# Mutating a minibinder against a DUF6922 domain-containing protein

The target is a DUF6922 domain-containing protein from the Microgenomates group.

Target sequence: MSNHPPKRLQATLWSNQVDNLDLNKDKNYIIHQILSIGSLEDWKWLFKIYPLNVLKTTFIKEPAKIYQPERFSLARILLGLKNHEFTKEYYVVNTPRIIRSKSA

Starting binder sequence: SKKKLKKILKRLKKSLKKIIGGDESEETQNEFEDAAQELFELAAEVAGEETEEAEAIASVLKVLLEAARTAGSPLEFYKPVLAAVEEADN

Computed backbone of the complex, before any changes:
């Protein structure tokens, strides 16, 4: 098994070449990128590669502020953390309800 | 599991219609999230099967994830998901 993500994940893992990513060293980036913008196939890969407890621990203890609100909600649900108390501001970007200000 | 999928899809449809219609209650949001969680769990149970059930689940989940990635507003998320649920329930 390669210690790098497969090339098909390159679009999801867009800030780094997948051959330069390490599944262990870069797991925080990989987990959060896939949970926040990954396709269903990307999510299936994620759960195959990492044990559920690793995914939960990384999500809880090493937040990343990159999520749309709905993606954060789905990640919580899938990881079985629906009832866990989170500080949303550590995960959710202040995403627009697109406010197109003409004076700004 | 065909029966289980039908129940999950009905719960998704009911909660989504309420949300799109303006229901902002925590109870309705929880109903949606509970049904979505059960859909993900059922997807894991049928992973690798080439059944109509597995295909219907995958079609809904693909839309759920893509709408959650691209929506600029709540309605841009909930409306496509409802459409996918209704399609799968046929």

All structures and binding outcomes here are computed predictions, not measurements.

1. The binder's Leu65, in helix 3, rests against the target's Leu40, Trp43, Arg71 and Leu74, with a backbone hydrogen bond to Arg71. What happens on mutating Leu65 to Ile? Predicted binding is weaker. The mutant cannot be placed reliably on the target, perhaps because isoleucine branches next to the backbone and fits this site differently.

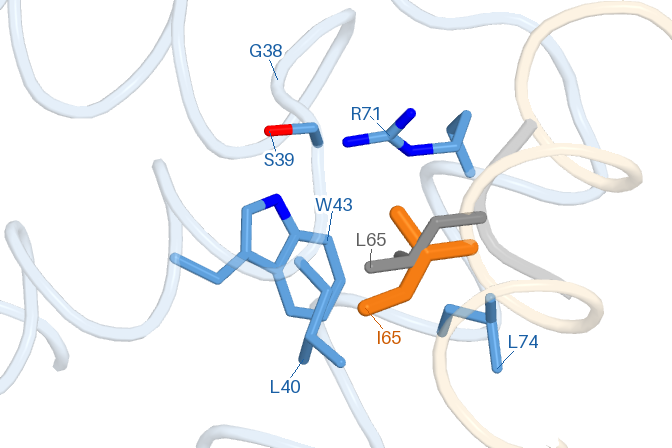
Leu65 to Ile, with the old side chain gray, the new one orange and target residues, including Leu40, Trp43, Arg71 and Leu74, blue. Here and below, any dashes link polar atoms that lie close in one sampled model; the text follows the consensus of the predictions, so the two can differ.

2. In helix 2, the binder's Phe40 touches the target's Trp43 and Leu78. How does Phe40 to Met fare? Predicted affinity is about the same, and the parent sequence stays. Methionine keeps both contacts and adds the target's Lys44 and Phe47, but the pose shifts, removing a hydrogen bond to target Lys82 and a contact with target Glu70. The gains and losses may cancel.

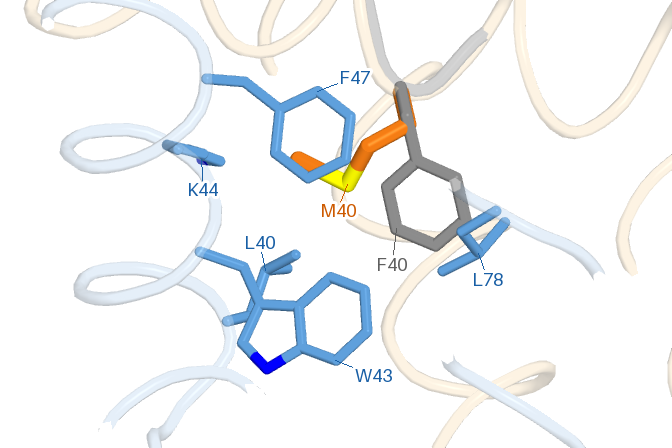
Phe40 to Met near the target's Trp43, Lys44, Phe47 and Leu78, with the old binder laid onto the new pose.

3. What does Leu65 to Ala do where the binder meets the target's Leu40, Trp43, Arg71 and Leu74? Predicted affinity falls sharply, and no dependable pose emerges. A lone methyl group probably leaves most of leucine's space empty.

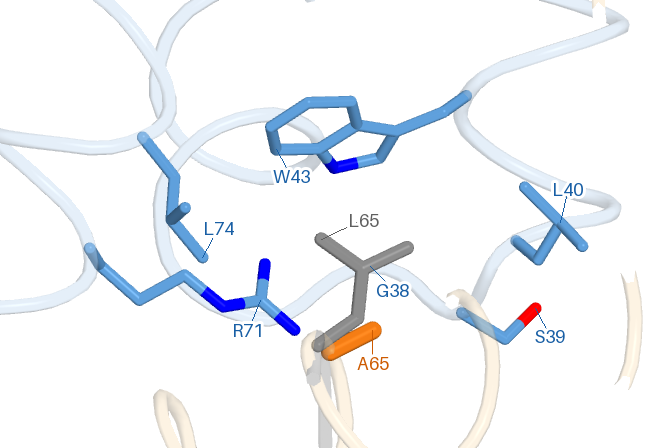
Leu65 to Ala, overlaid on the parent pose beside the target's Leu40, Trp43, Arg71 and Leu74.

4. The binder's Leu61, also in helix 3, leans on the target's Leu40. What follows from Leu61 to Lys? Predicted binding is much weaker, and the mutant's placement is uncertain. The likely cost is a charge pressed against a nonpolar surface, where it would lose contact with water.

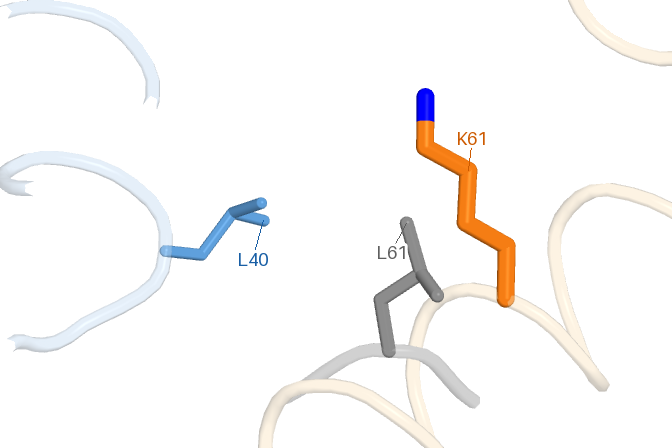
Leu61 to Lys beside the target's Leu40.

5. How does Leu65 to Trp play out, putting a large ring system where leucine touches the target's Leu40, Trp43, Arg71 and Leu74? Predicted affinity falls. The complex has no clear arrangement, which suggests that tryptophan, though hydrophobic, is too bulky here.

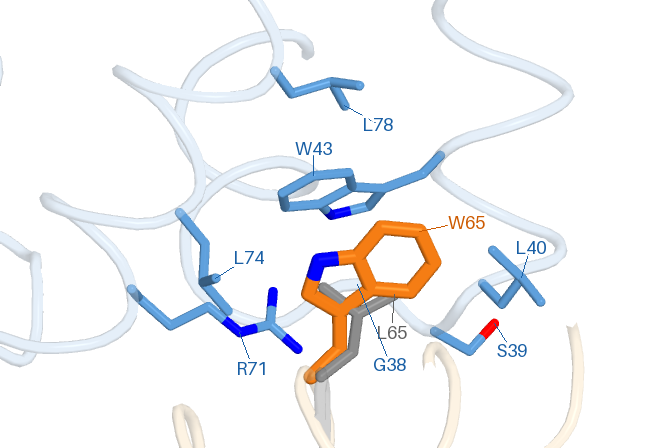
Leu65 to Trp, overlaid on the parent pose among the target's Leu40, Trp43, Arg71, Leu74 and Leu78.

6. The binder's Gly72 lies in a loop and makes no lasting contact with the target. Does Gly72 to Leu matter? Predicted binding hardly changes, so the mutation is not kept. Leucine only grazes the target's Ile99, probably too lightly to help, and binder Asn30 loses its hydrogen bond to target Lys82.

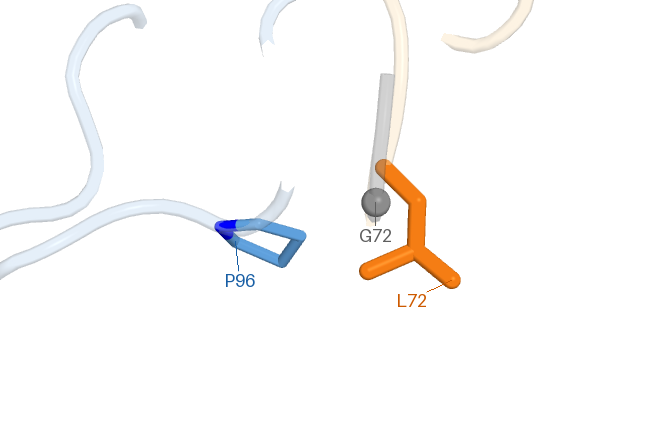
Gly72 to Leu near the target's Pro96.

7. What if the binder offers the target's Leu40, Trp43, Arg71 and Leu74 a small polar side chain, through Leu65 to Ser? Predicted binding is far weaker, with no trustworthy pose. Serine presumably gives up leucine's packing while bringing a hydroxyl into largely oily surroundings.

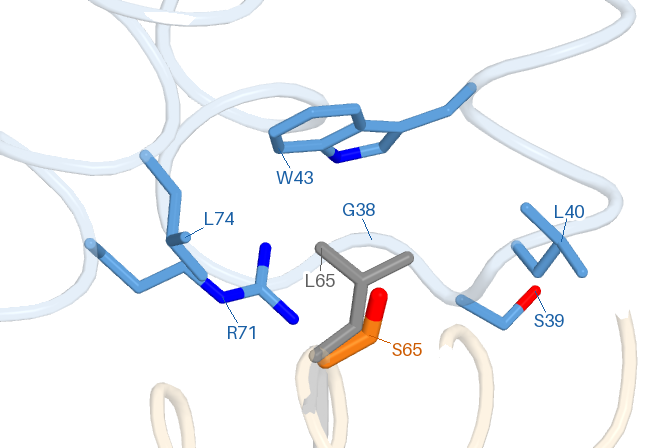
Leu65 to Ser, overlaid on the parent pose beside the target's Leu40, Trp43, Arg71 and Leu74.

8. Phe40 to Leu replaces the binder's ring against the target's Trp43 and Leu78 with a branched chain. What is the effect? Predicted affinity drops steeply, and the binding mode is unresolved. Since methionine is tolerated, a ring seems optional; leucine may lack the reach that phenylalanine and methionine share.

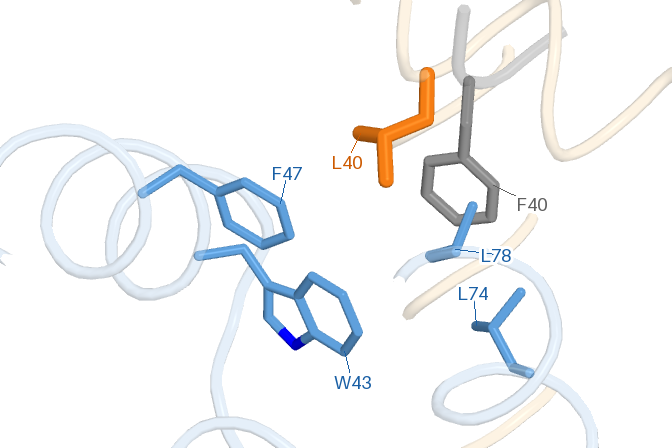
Phe40 to Leu among the target's Trp43, Phe47, Leu74 and Leu78.

9. The binder's Ala58, in helix 3, just brushes the target's Leu40. What comes of Ala58 to Asp? Predicted binding is stronger, and this mutant becomes the parent sequence. Aspartate packs against Leu40 and forms a salt bridge with the target's Lys44. These gains apparently outweigh the nearby negative charge of target Glu41 and the loss of binder Asn30's hydrogen bond to target Lys82.

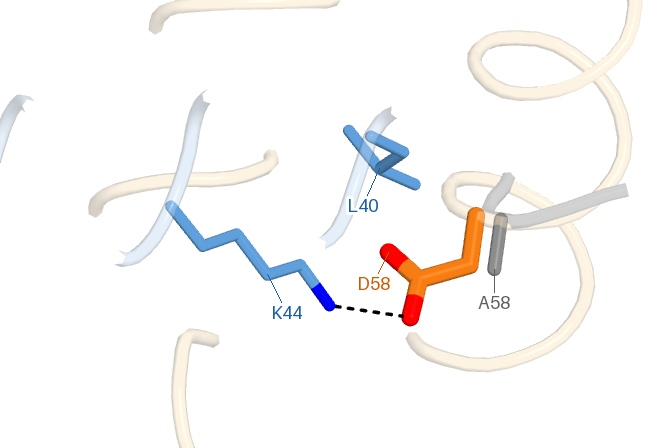
Ala58 to Asp beside the target's Leu40 and Lys44.

10. In this parent sequence, Leu65 touches the target's Leu40, Trp43 and Arg71 and retains its backbone hydrogen bond. Where does Leu65 to Val lead? Predicted affinity falls. Valine meets the target's Ser39, Leu40 and Trp43 but loses both interactions with Arg71, and binder Asp58 stops packing on Leu40. Valine seems too short to span the site.

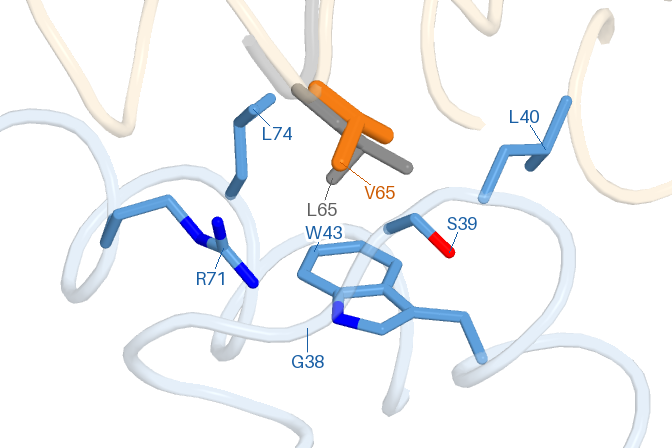
Leu65 to Val among the target's Ser39, Leu40, Trp43 and Arg71.

11. The binder's Leu64, in helix 3, sits against the target's Leu74. How much difference does Leu64 to Met make? Predicted affinity rises greatly, and the mutation is carried forward. Methionine still touches Leu74, binder Leu65 regains its own contact with that residue, and binder Arg69 no longer holds its positive charge close to target Arg71. The flexible, unbranched chain may let the helix settle more snugly.

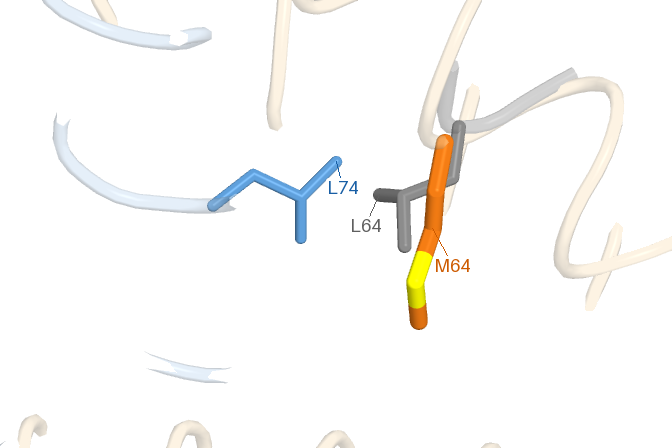
Leu64 to Met beside the target's Leu74.

12. Ala44, in the binder's helix 2, has no consistent partner on the target. What does Ala44 to Leu bring? Stronger predicted binding, so it joins the parent sequence. Leucine reaches the target's Lys44 and Phe47, probably extending the nonpolar interface over the lysine's carbon chain and the aromatic ring.

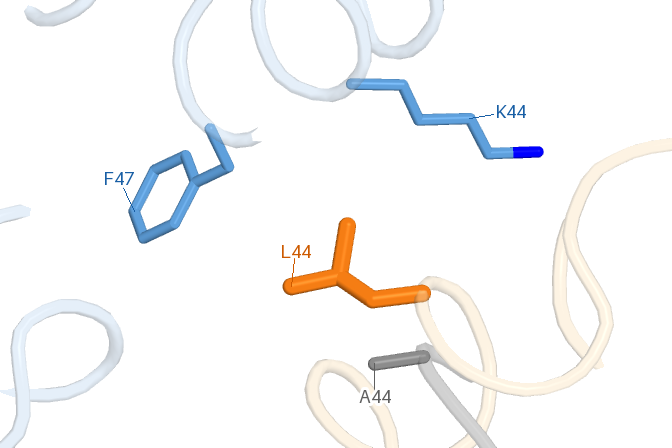
Ala44 to Leu beside the target's Lys44 and Phe47.

13. With the binder's Leu65 again touching the target's Leu40, Trp43, Arg71 and Leu74, how does Leu65 to Tyr compare? Predicted binding is much weaker. Tyrosine contacts the target's Ser39, Leu40, Trp43, Leu74 and Leu78, but the packing and backbone hydrogen bond with Arg71 are gone. New neighbors apparently cannot make up for leucine's fit.

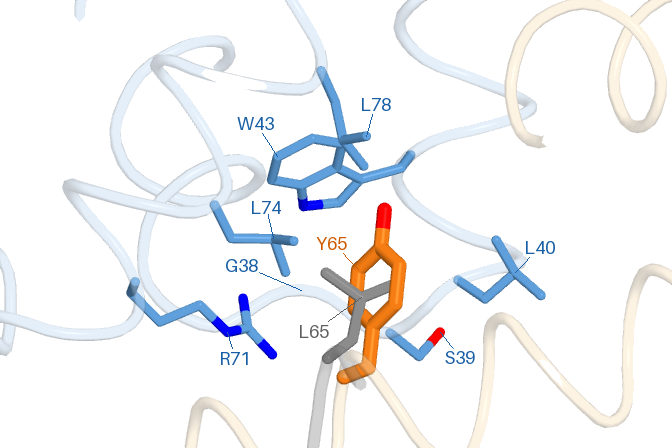
Leu65 to Tyr among the target's Leu40, Trp43, Arg71, Leu74 and Leu78.

14. The binder's loop residue Ala71 lies against the target's Glu70. What results from Ala71 to His? A large fall in predicted affinity. Histidine leaves Glu70 to touch and hydrogen-bond with target Gln68, while binder Arg69 comes near the like charge of target Arg71. The ring may be too big to sit where alanine does.

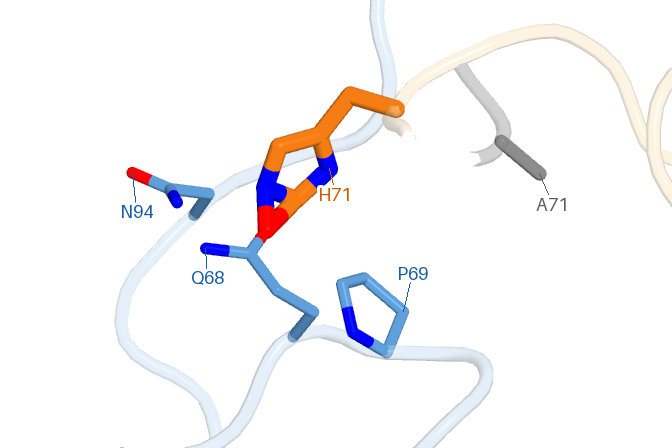
Ala71 to His near the target's Gln68, Pro69 and Asn94, with the old binder laid onto the new pose.

15. Leu61 to Val shortens a binder side chain that touches the target's Leu40. Does anything change? Predicted affinity stays about level, and the parent sequence is retained. Valine holds the Leu40 contact, and binder Ala47 now touches target Lys44. Set beside the lysine mutant, this suggests that nonpolar character matters more here than exact size.

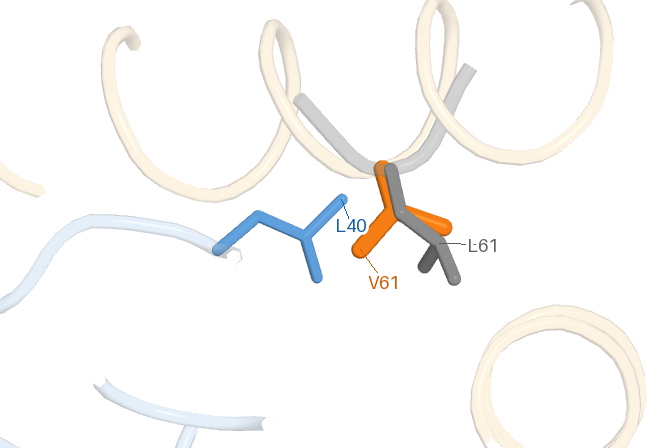
Leu61 to Val beside the target's Leu40.

16. In helix 4, the binder's Phe77 rests on the target's negatively charged Glu70. What should we expect from Phe77 to Arg? Predicted binding is weaker. Arginine touches Glu70 without forming a salt bridge, and the positive charges of binder Arg69 and target Arg71 draw close. The mutant probably gives up nonpolar packing for little electrostatic return.

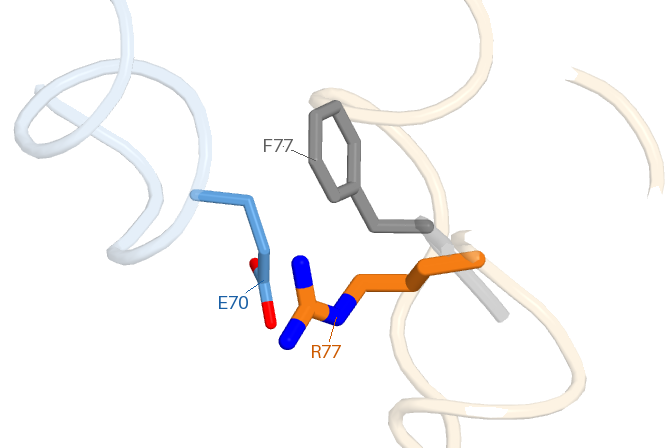
Phe77 to Arg beside the target's Glu70.

17. The binder's Asp58 touches the target's Leu40 and pairs with its Lys44, while lying near its Glu41. Which way does the charge reversal Asp58 to Lys go? Predicted affinity falls. Lysine keeps the Leu40 contact but loses the salt bridge and makes none with Glu41, implying that Lys44 is the more useful charge to complement.

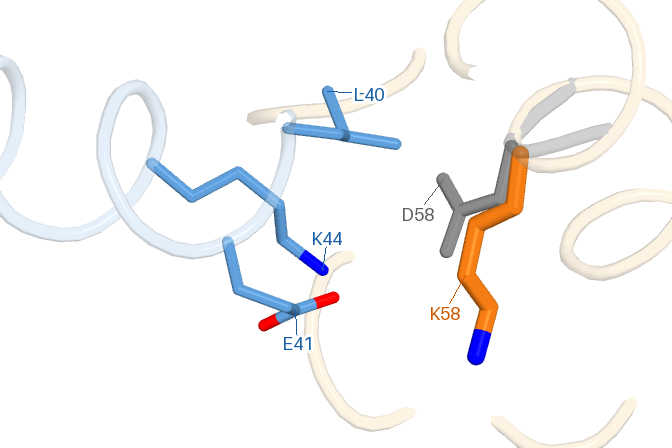
Asp58 to Lys near the target's Leu40, Glu41 and Lys44.

18. What about Ala71 to Thr, a modest enlargement where the binder's loop meets the target's Glu70? The mutant's predicted binding is weaker. Threonine makes no stable contact with the target. As with histidine, a larger, more polar side chain seems unable to reproduce alanine's close approach.

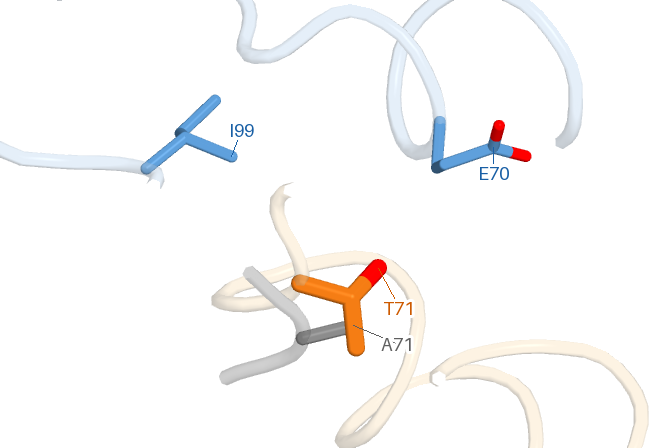
Ala71 to Thr near the target's Glu70 and Ile99.

19. Phe77 to Met swaps the binder's ring on the target's Glu70 for a flexible nonpolar chain. How does it turn out? Predicted binding is essentially unchanged, and the parent sequence stands. Methionine moves to target Leu74, which binder Leu65 stops touching, while binder Pro74 picks up Glu70 and binder Arg69 nears the like charge of target Arg71. The exchanges appear to balance.

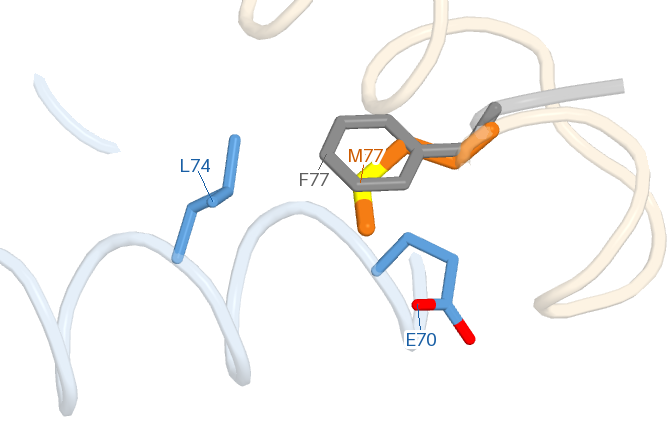
Phe77 to Met beside the target's Glu70 and Leu74.

The best design carries Ala44 to Leu, Ala58 to Asp and Leu64 to Met. Its predicted binding is far stronger than the starting binder's, and its interface is modelled with confidence.

Final binder sequence: SKKKLKKILKRLKKSLKKIIGGDESEETQNEFEDAAQELFELALEVAGEETEEAEAIDSVLKVMLEAARTAGSPLEFYKPVLAAVEEADN

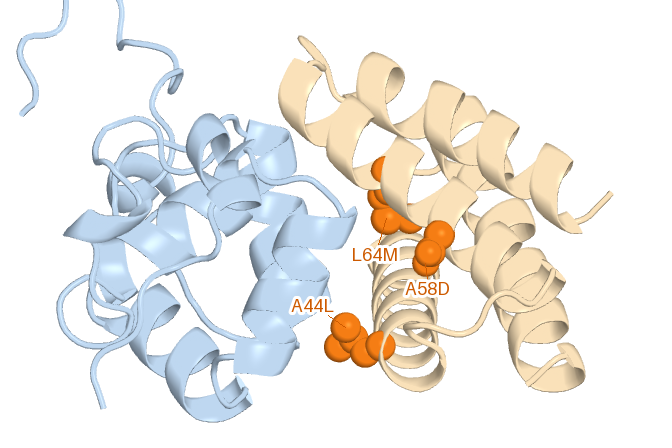
The final complex, with the target pale blue, the binder pale orange and the side chains that differ from the start as orange spheres.

The predictions favor a binder whose helices 2 and 3 closely cover the target's nonpolar Leu40, Trp43, Phe47, Leu74 and Leu78. Binder position 65 calls for leucine: the smaller, polar, differently branched and aromatic replacements tried all weaken predicted binding. Around it, the binder does best with methionine at 64, leucine at 44, phenylalanine or methionine at 40, and leucine or valine at 61. Leucine at 40 and lysine at 61 are strongly disfavored.

At the edges, the predictions favor binder Asp58 opposite target Lys44, a small alanine at binder position 71, and nonpolar phenylalanine or methionine at 77. They argue against positive charges at 58 and 77 and larger polar residues at 71. The binder's Glu33 and Asp34 also form modelled salt bridges with the target's Arg76 and Lys82, respectively, though no mutant tests their contribution.